# Designing a minibinder against a bacterial ArsR family regulator

The target is a bacterial ArsR family transcriptional regulator.

Target sequence: MADRKTLIREYKERPKPAGVFQVKNNANGKIYLASSLNVEGSLNKQEFMLSSGAHRNKALQADWKKFGRYQFTFEILQIVKITEDPGFNVKDELSLLEEIWLEELEPVGDKGYNVNEKIREV

Starting binder sequence: MFEELKERLKKILEELGDKVDFIYKRLAKATSFEELKKIVKTFARIFEKILRREGKKKPGLYELYEKFMEIYEEVMSQ

All structures and binding outcomes here are computed predictions, not experimental measurements.

## R26->L and K49->F

The first variant makes two changes to the binder, R26->L in helix 2 and K49->F in helix 3, and is predicted to bind far worse. In the starting design, R26 forms a salt bridge with target E104, and K49 lies against target E99 and E103. The variant cannot be placed reliably on the target, so its contacts are unknown. Both changes put a hydrophobic group where a positive charge faces glutamate, and either could be responsible.

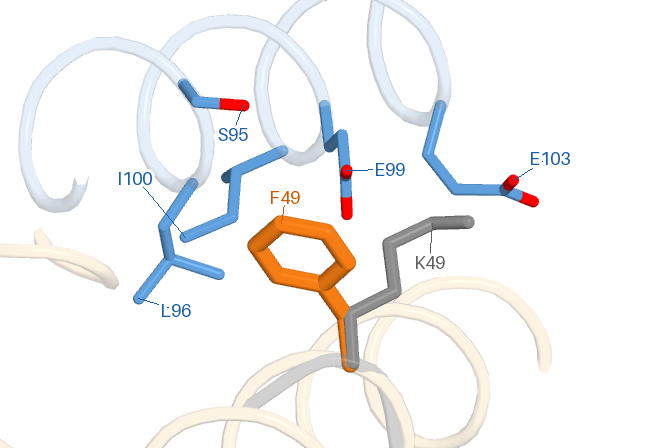
K49->F laid onto the earlier design's pose, with the old side chain gray, the new one orange and target residues, including E99 and E103, blue. Dashes in these pictures mark polar contacts in a single prediction; only those that persist from model to model count as bonds in the text.

## R26->Y and R53->K

Combining R26->Y with R53->K in helix 3 also gives much worse predicted binding, with no dependable model of the complex. Tyrosine cannot keep the salt bridge to target E104. The original R53 hydrogen bonds to the target's S95 and D92 backbone and pairs with its E99. Lysine keeps the charge but is shorter, and may not span these partners. The effects of the two changes cannot be separated.

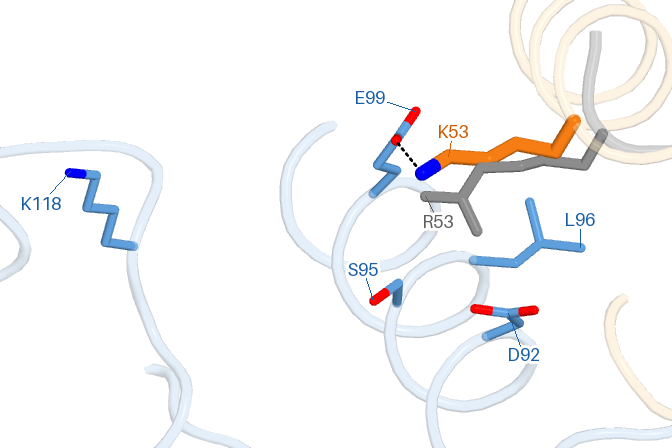
R53->K beside target D92, S95, L96, E99 and K118.

## R45->Y and E54->N

With R45->Y and E54->N, both in helix 3, the design is predicted to bind far worse, and its position on the target is uncertain. Tyrosine gives up the salt bridge from R45 to target E103, while asparagine removes a negative charge near target E93. The latter should ease repulsion, so the lost arginine is the likelier cause, though it is not tested alone.

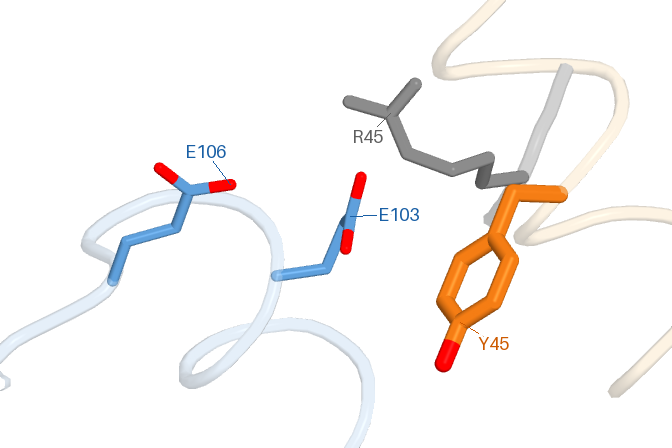
R45->Y with target E103 and E106.

## I46->F and K49->R

The helix 3 changes I46->F and K49->R make predicted binding much worse, so the starting design remains the best so far. I46 rests against target I100 and E103, and K49 against target E99 and E103. No trustworthy arrangement emerges for the variant. Since arginine preserves the charge, one plausible reading is that the phenyl ring is too bulky for the space isoleucine fills.

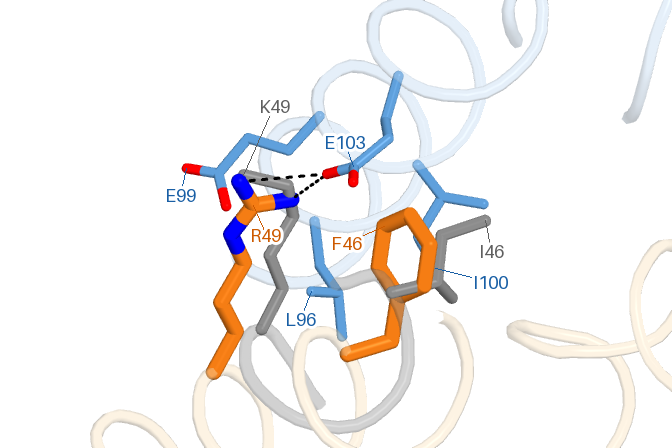
I46->F and K49->R near target L96, E99, I100 and E103.

## R53->H

The variant with R53->H alone is predicted to bind better. Histidine keeps the packing against target S95 and L96 but gives up arginine's hydrogen bonds and its salt bridge to target E99. It also removes a positive charge close to target K118. A compact, mostly neutral ring may suit this spot of mixed charge better than a long cation does. H53 is carried forward.

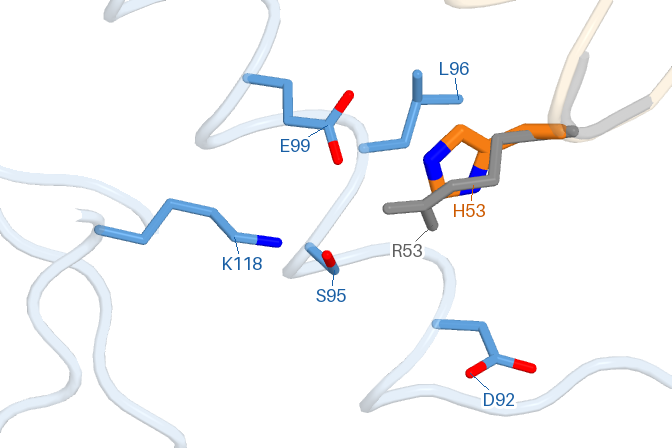
R53->H among target D92, S95, L96, E99 and K118.

## I50->M and H53->Q

Making I50->M and H53->Q in helix 3 gives a variant predicted to bind far worse than the best design so far. I50 and H53 both touch target L96, and H53 also meets target S95. Replacing a branched side chain and a ring with flexible chains may loosen this packing, but the modelled complex is too uncertain to show it.

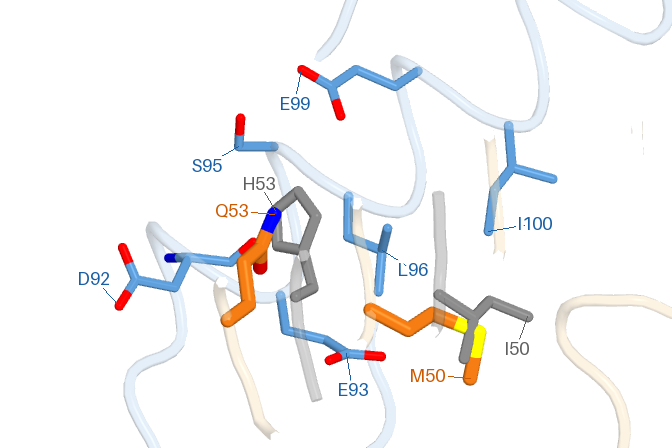
I50->M and H53->Q with nearby target residues, including S95, L96 and I100.

## F22->H and K49->R

Together, F22->H in helix 2 and K49->R improve predicted binding. H22 stays against target W101 and E104, though it loses phenylalanine's contact with target I100. R49 keeps lysine's packing on target E99 and E103 and adds salt bridges to both. Elsewhere, binder T42 now meets target E104, binder E54 meets target L96, and binder D18 touches target K81 without its former salt bridge.

Arginine's broad charged tip suits neighbouring glutamates and may explain the gain, although H22 could contribute. The result also makes I46->F the likelier problem in the earlier pairing with K49->R. Both H22 and R49 are kept.

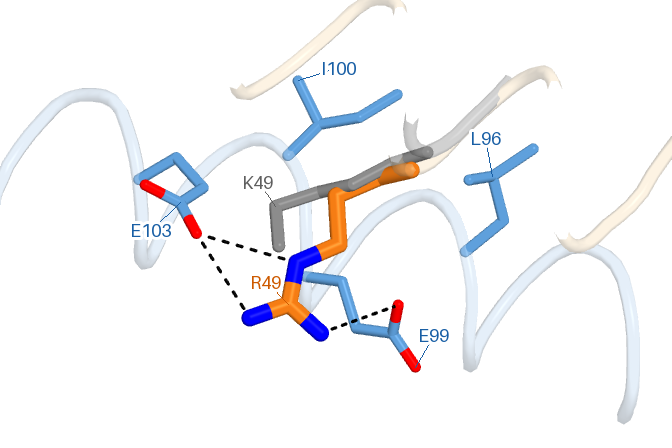
K49->R facing target L96, E99, I100 and E103.

## K19->L

With K19->L, in the loop before helix 2, the design is predicted to bind worse. Leucine lies against target L96 and I100 just as lysine does, so the local contacts do not explain the result. Farther away, binder D18 trades packing for a salt bridge with target K81, while binder T42 and E54 lose touch with target E104 and L96, respectively. The best design so far keeps K19.

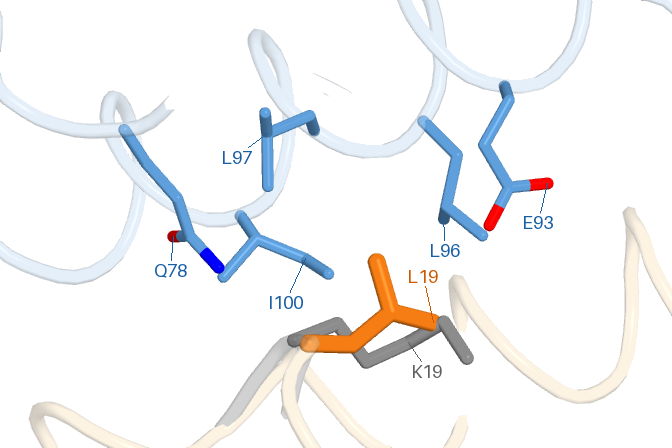
K19->L near target Q78, E93, L96, L97 and I100.

## H53->R

Restoring arginine through H53->R worsens predicted binding. In the best design so far, H53 touches target S95, L96 and E99 and hydrogen bonds to that glutamate. Arginine recovers its bonds to the target's D92 backbone, S95 and E99, but again approaches the positive target K118. That repulsion, or the cost of ordering a long side chain, may outweigh the added polar contacts.

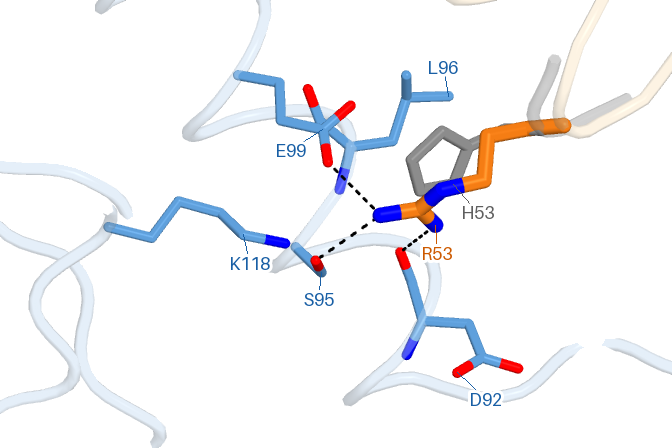
H53->R with target D92, S95, L96, E99 and K118.

## R26->M and R45->A

The variant carrying R26->M and R45->A is predicted to bind far worse and has no well-defined placement. Before the changes, R26 pairs with target E104, and R45 with target E103 and E106. Neither methionine nor alanine can form a salt bridge, which suggests that this acidic patch needs at least one of these arginines.

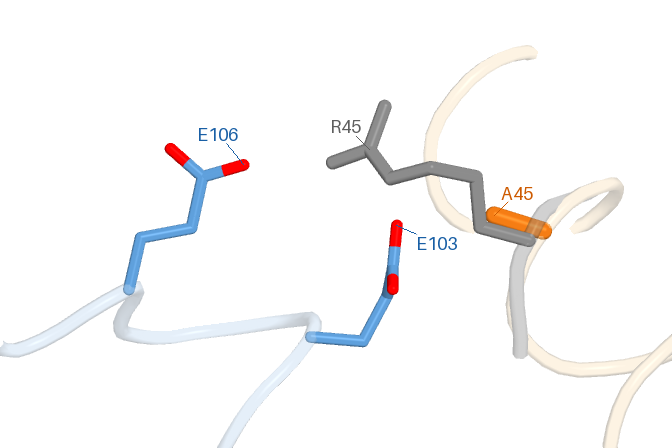
R45->A opposite target E103 and E106.

## R49->E

The single change R49->E makes predicted binding much worse. It removes the salt bridges to target E99 and E103 and would set a negative charge beside both. The new contacts cannot be read reliably, but turning attraction into repulsion is a likely explanation.

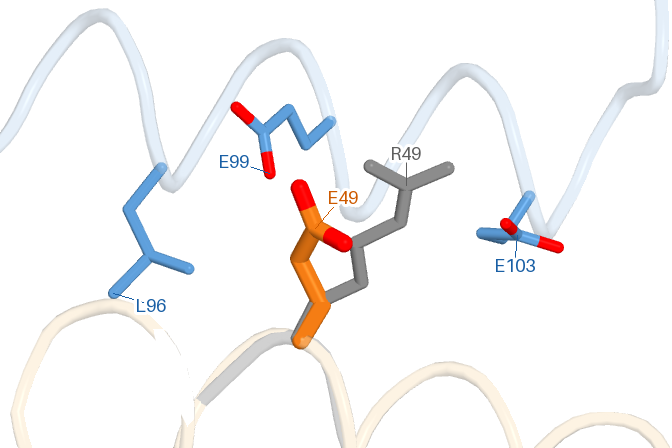
R49->E laid onto the earlier design's pose, with target L96, E99 and E103.

## I46->W and K57->H

Pairing I46->W with K57->H, also in helix 3, yields a design predicted to bind far worse, with no convincing fit to the target. K57 only grazes target G87, whereas I46 sits against target I100 and E103 in the middle of the site. Crowding by tryptophan is the more plausible cause, echoing the phenylalanine variant, though neither isolates position 46.

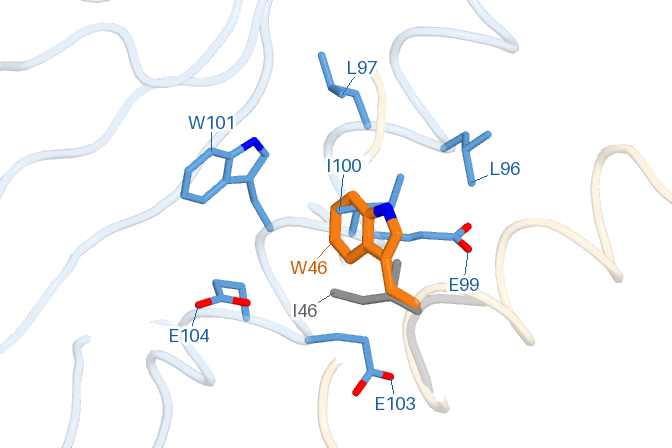
I46->W laid onto the earlier design's pose, among target residues including I100, E103 and E104.

## H53->I

With H53->I alone, predicted binding is far worse, and the binder's placement becomes unreliable. Isoleucine might seem a reasonable partner for target L96, but it cannot replace histidine's hydrogen bond to target E99. Its branched, nonpolar shape may also fit poorly beside target S95. Avoiding a positive charge here is apparently not enough.

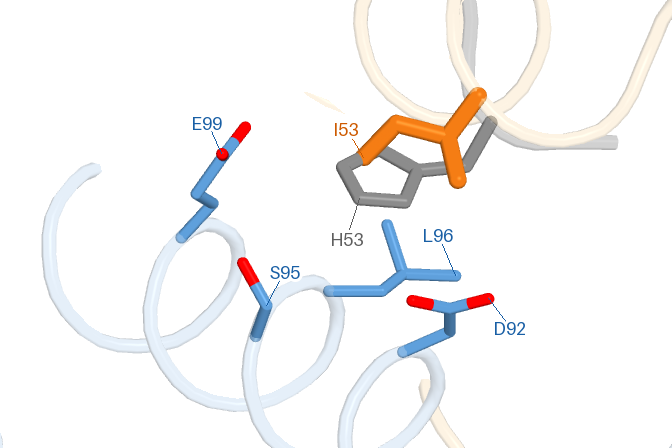
H53->I beside target D92, S95, L96 and E99.

## R49->T and E54->V

The combination of R49->T and E54->V is predicted to bind far worse. Threonine still touches target E99 but loses the contact with target E103 and the salt bridges to both. Valine removes the like charge near target E93, yet loses target L96 and finds no stable partner. Binder D18 also stops packing against target K81. The missing salt bridges probably matter, in line with R49->E, but valine may share the cost.

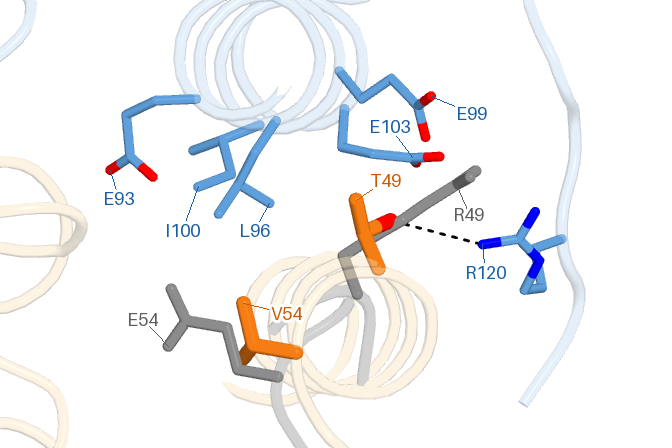
R49->T and E54->V with target residues including E93, L96, E99 and E103.

## I46->R and E54->R

Introducing I46->R and E54->R leads to much worse predicted binding and no credible bound arrangement. R54 could in principle pair with target E93, but R46 would put a long, charged chain where isoleucine covers the hydrophobic target I100. Whichever change is responsible, adding positive charge does not automatically help against an acidic surface.

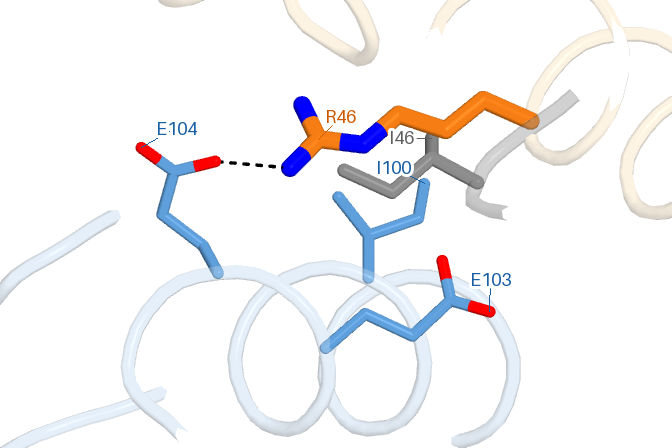
I46->R next to target I100, E103 and E104.

## K19->L and E54->H

The variant with K19->L and E54->H is predicted to bind better, and both changes are kept. L19 retains the packing on target L96 and I100. H54 gives up glutamate's contact with target L96 but replaces the like-charge approach to target E93 with a hydrogen bond. Binder D18 exchanges packing for a salt bridge with target K81, while binder R26 and I50 lose packing against target E104 and I100, respectively.

Because K19->L alone is predicted to weaken the same parent design, the gain points to E54->H, probably through relief of repulsion. Whether leucine helps once H54 is present is untested.

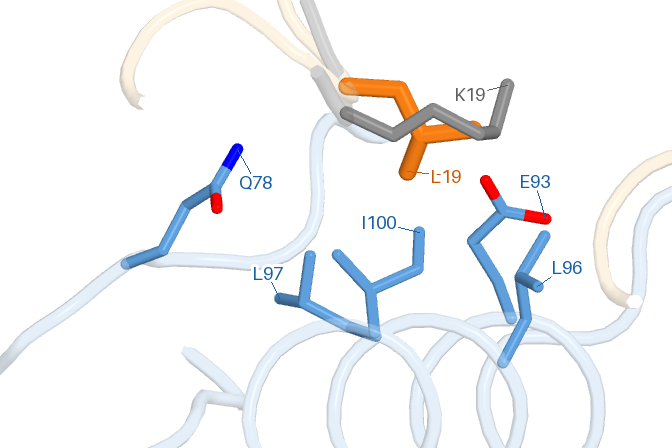
K19->L with target Q78, E93, L96, L97 and I100.

## The design with K19->L, F22->H, K49->R, R53->H and E54->H

This last variant is the best overall. It is predicted to bind far better than the starting design, and its interface is modelled with confidence.

Final binder sequence: MFEELKERLKKILEELGDLVDHIYKRLAKATSFEELKKIVKTFARIFERILRHHGKKKPGLYELYEKFMEIYEEVMSQ

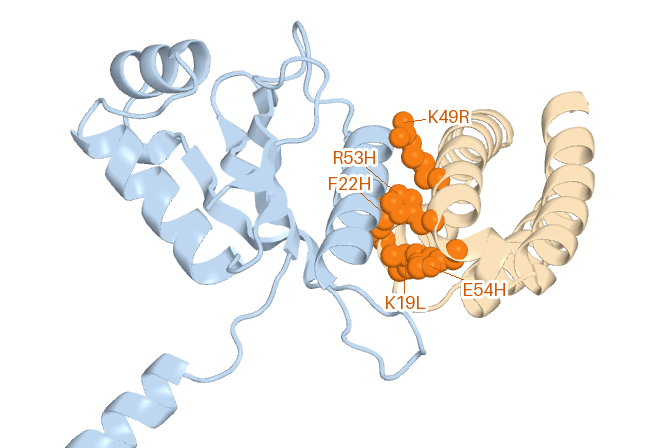
The final complex, with the target pale blue, the binder pale orange and side chains that differ from the start as orange spheres.

## What this target wants from a binder

The site is mainly an acidic helix with a hydrophobic patch at target L96, I100 and W101. The predictions favor arginines facing its glutamates: binder R26 at target E104, binder R45 at target E103 and E106, and binder R49 at target E99 and E103. In the loop, binder D18 pairs with target K81 and makes a backbone hydrogen bond to target Q78.

Binder L19, H22 and I46 cover the hydrophobic patch. Position 46 appears to need a modest aliphatic side chain, although its replacements all come with another change. At binder positions 53 and 54, the predictions favor histidine, which can hydrogen bond to target E99 and E93, respectively, without a full charge.

They disfavor stripping away the arginines, placing an acid at binder position 49, and putting aromatic bulk or arginine at 46 or isoleucine at 53. Like charges near target E93 and K118 also seem best avoided.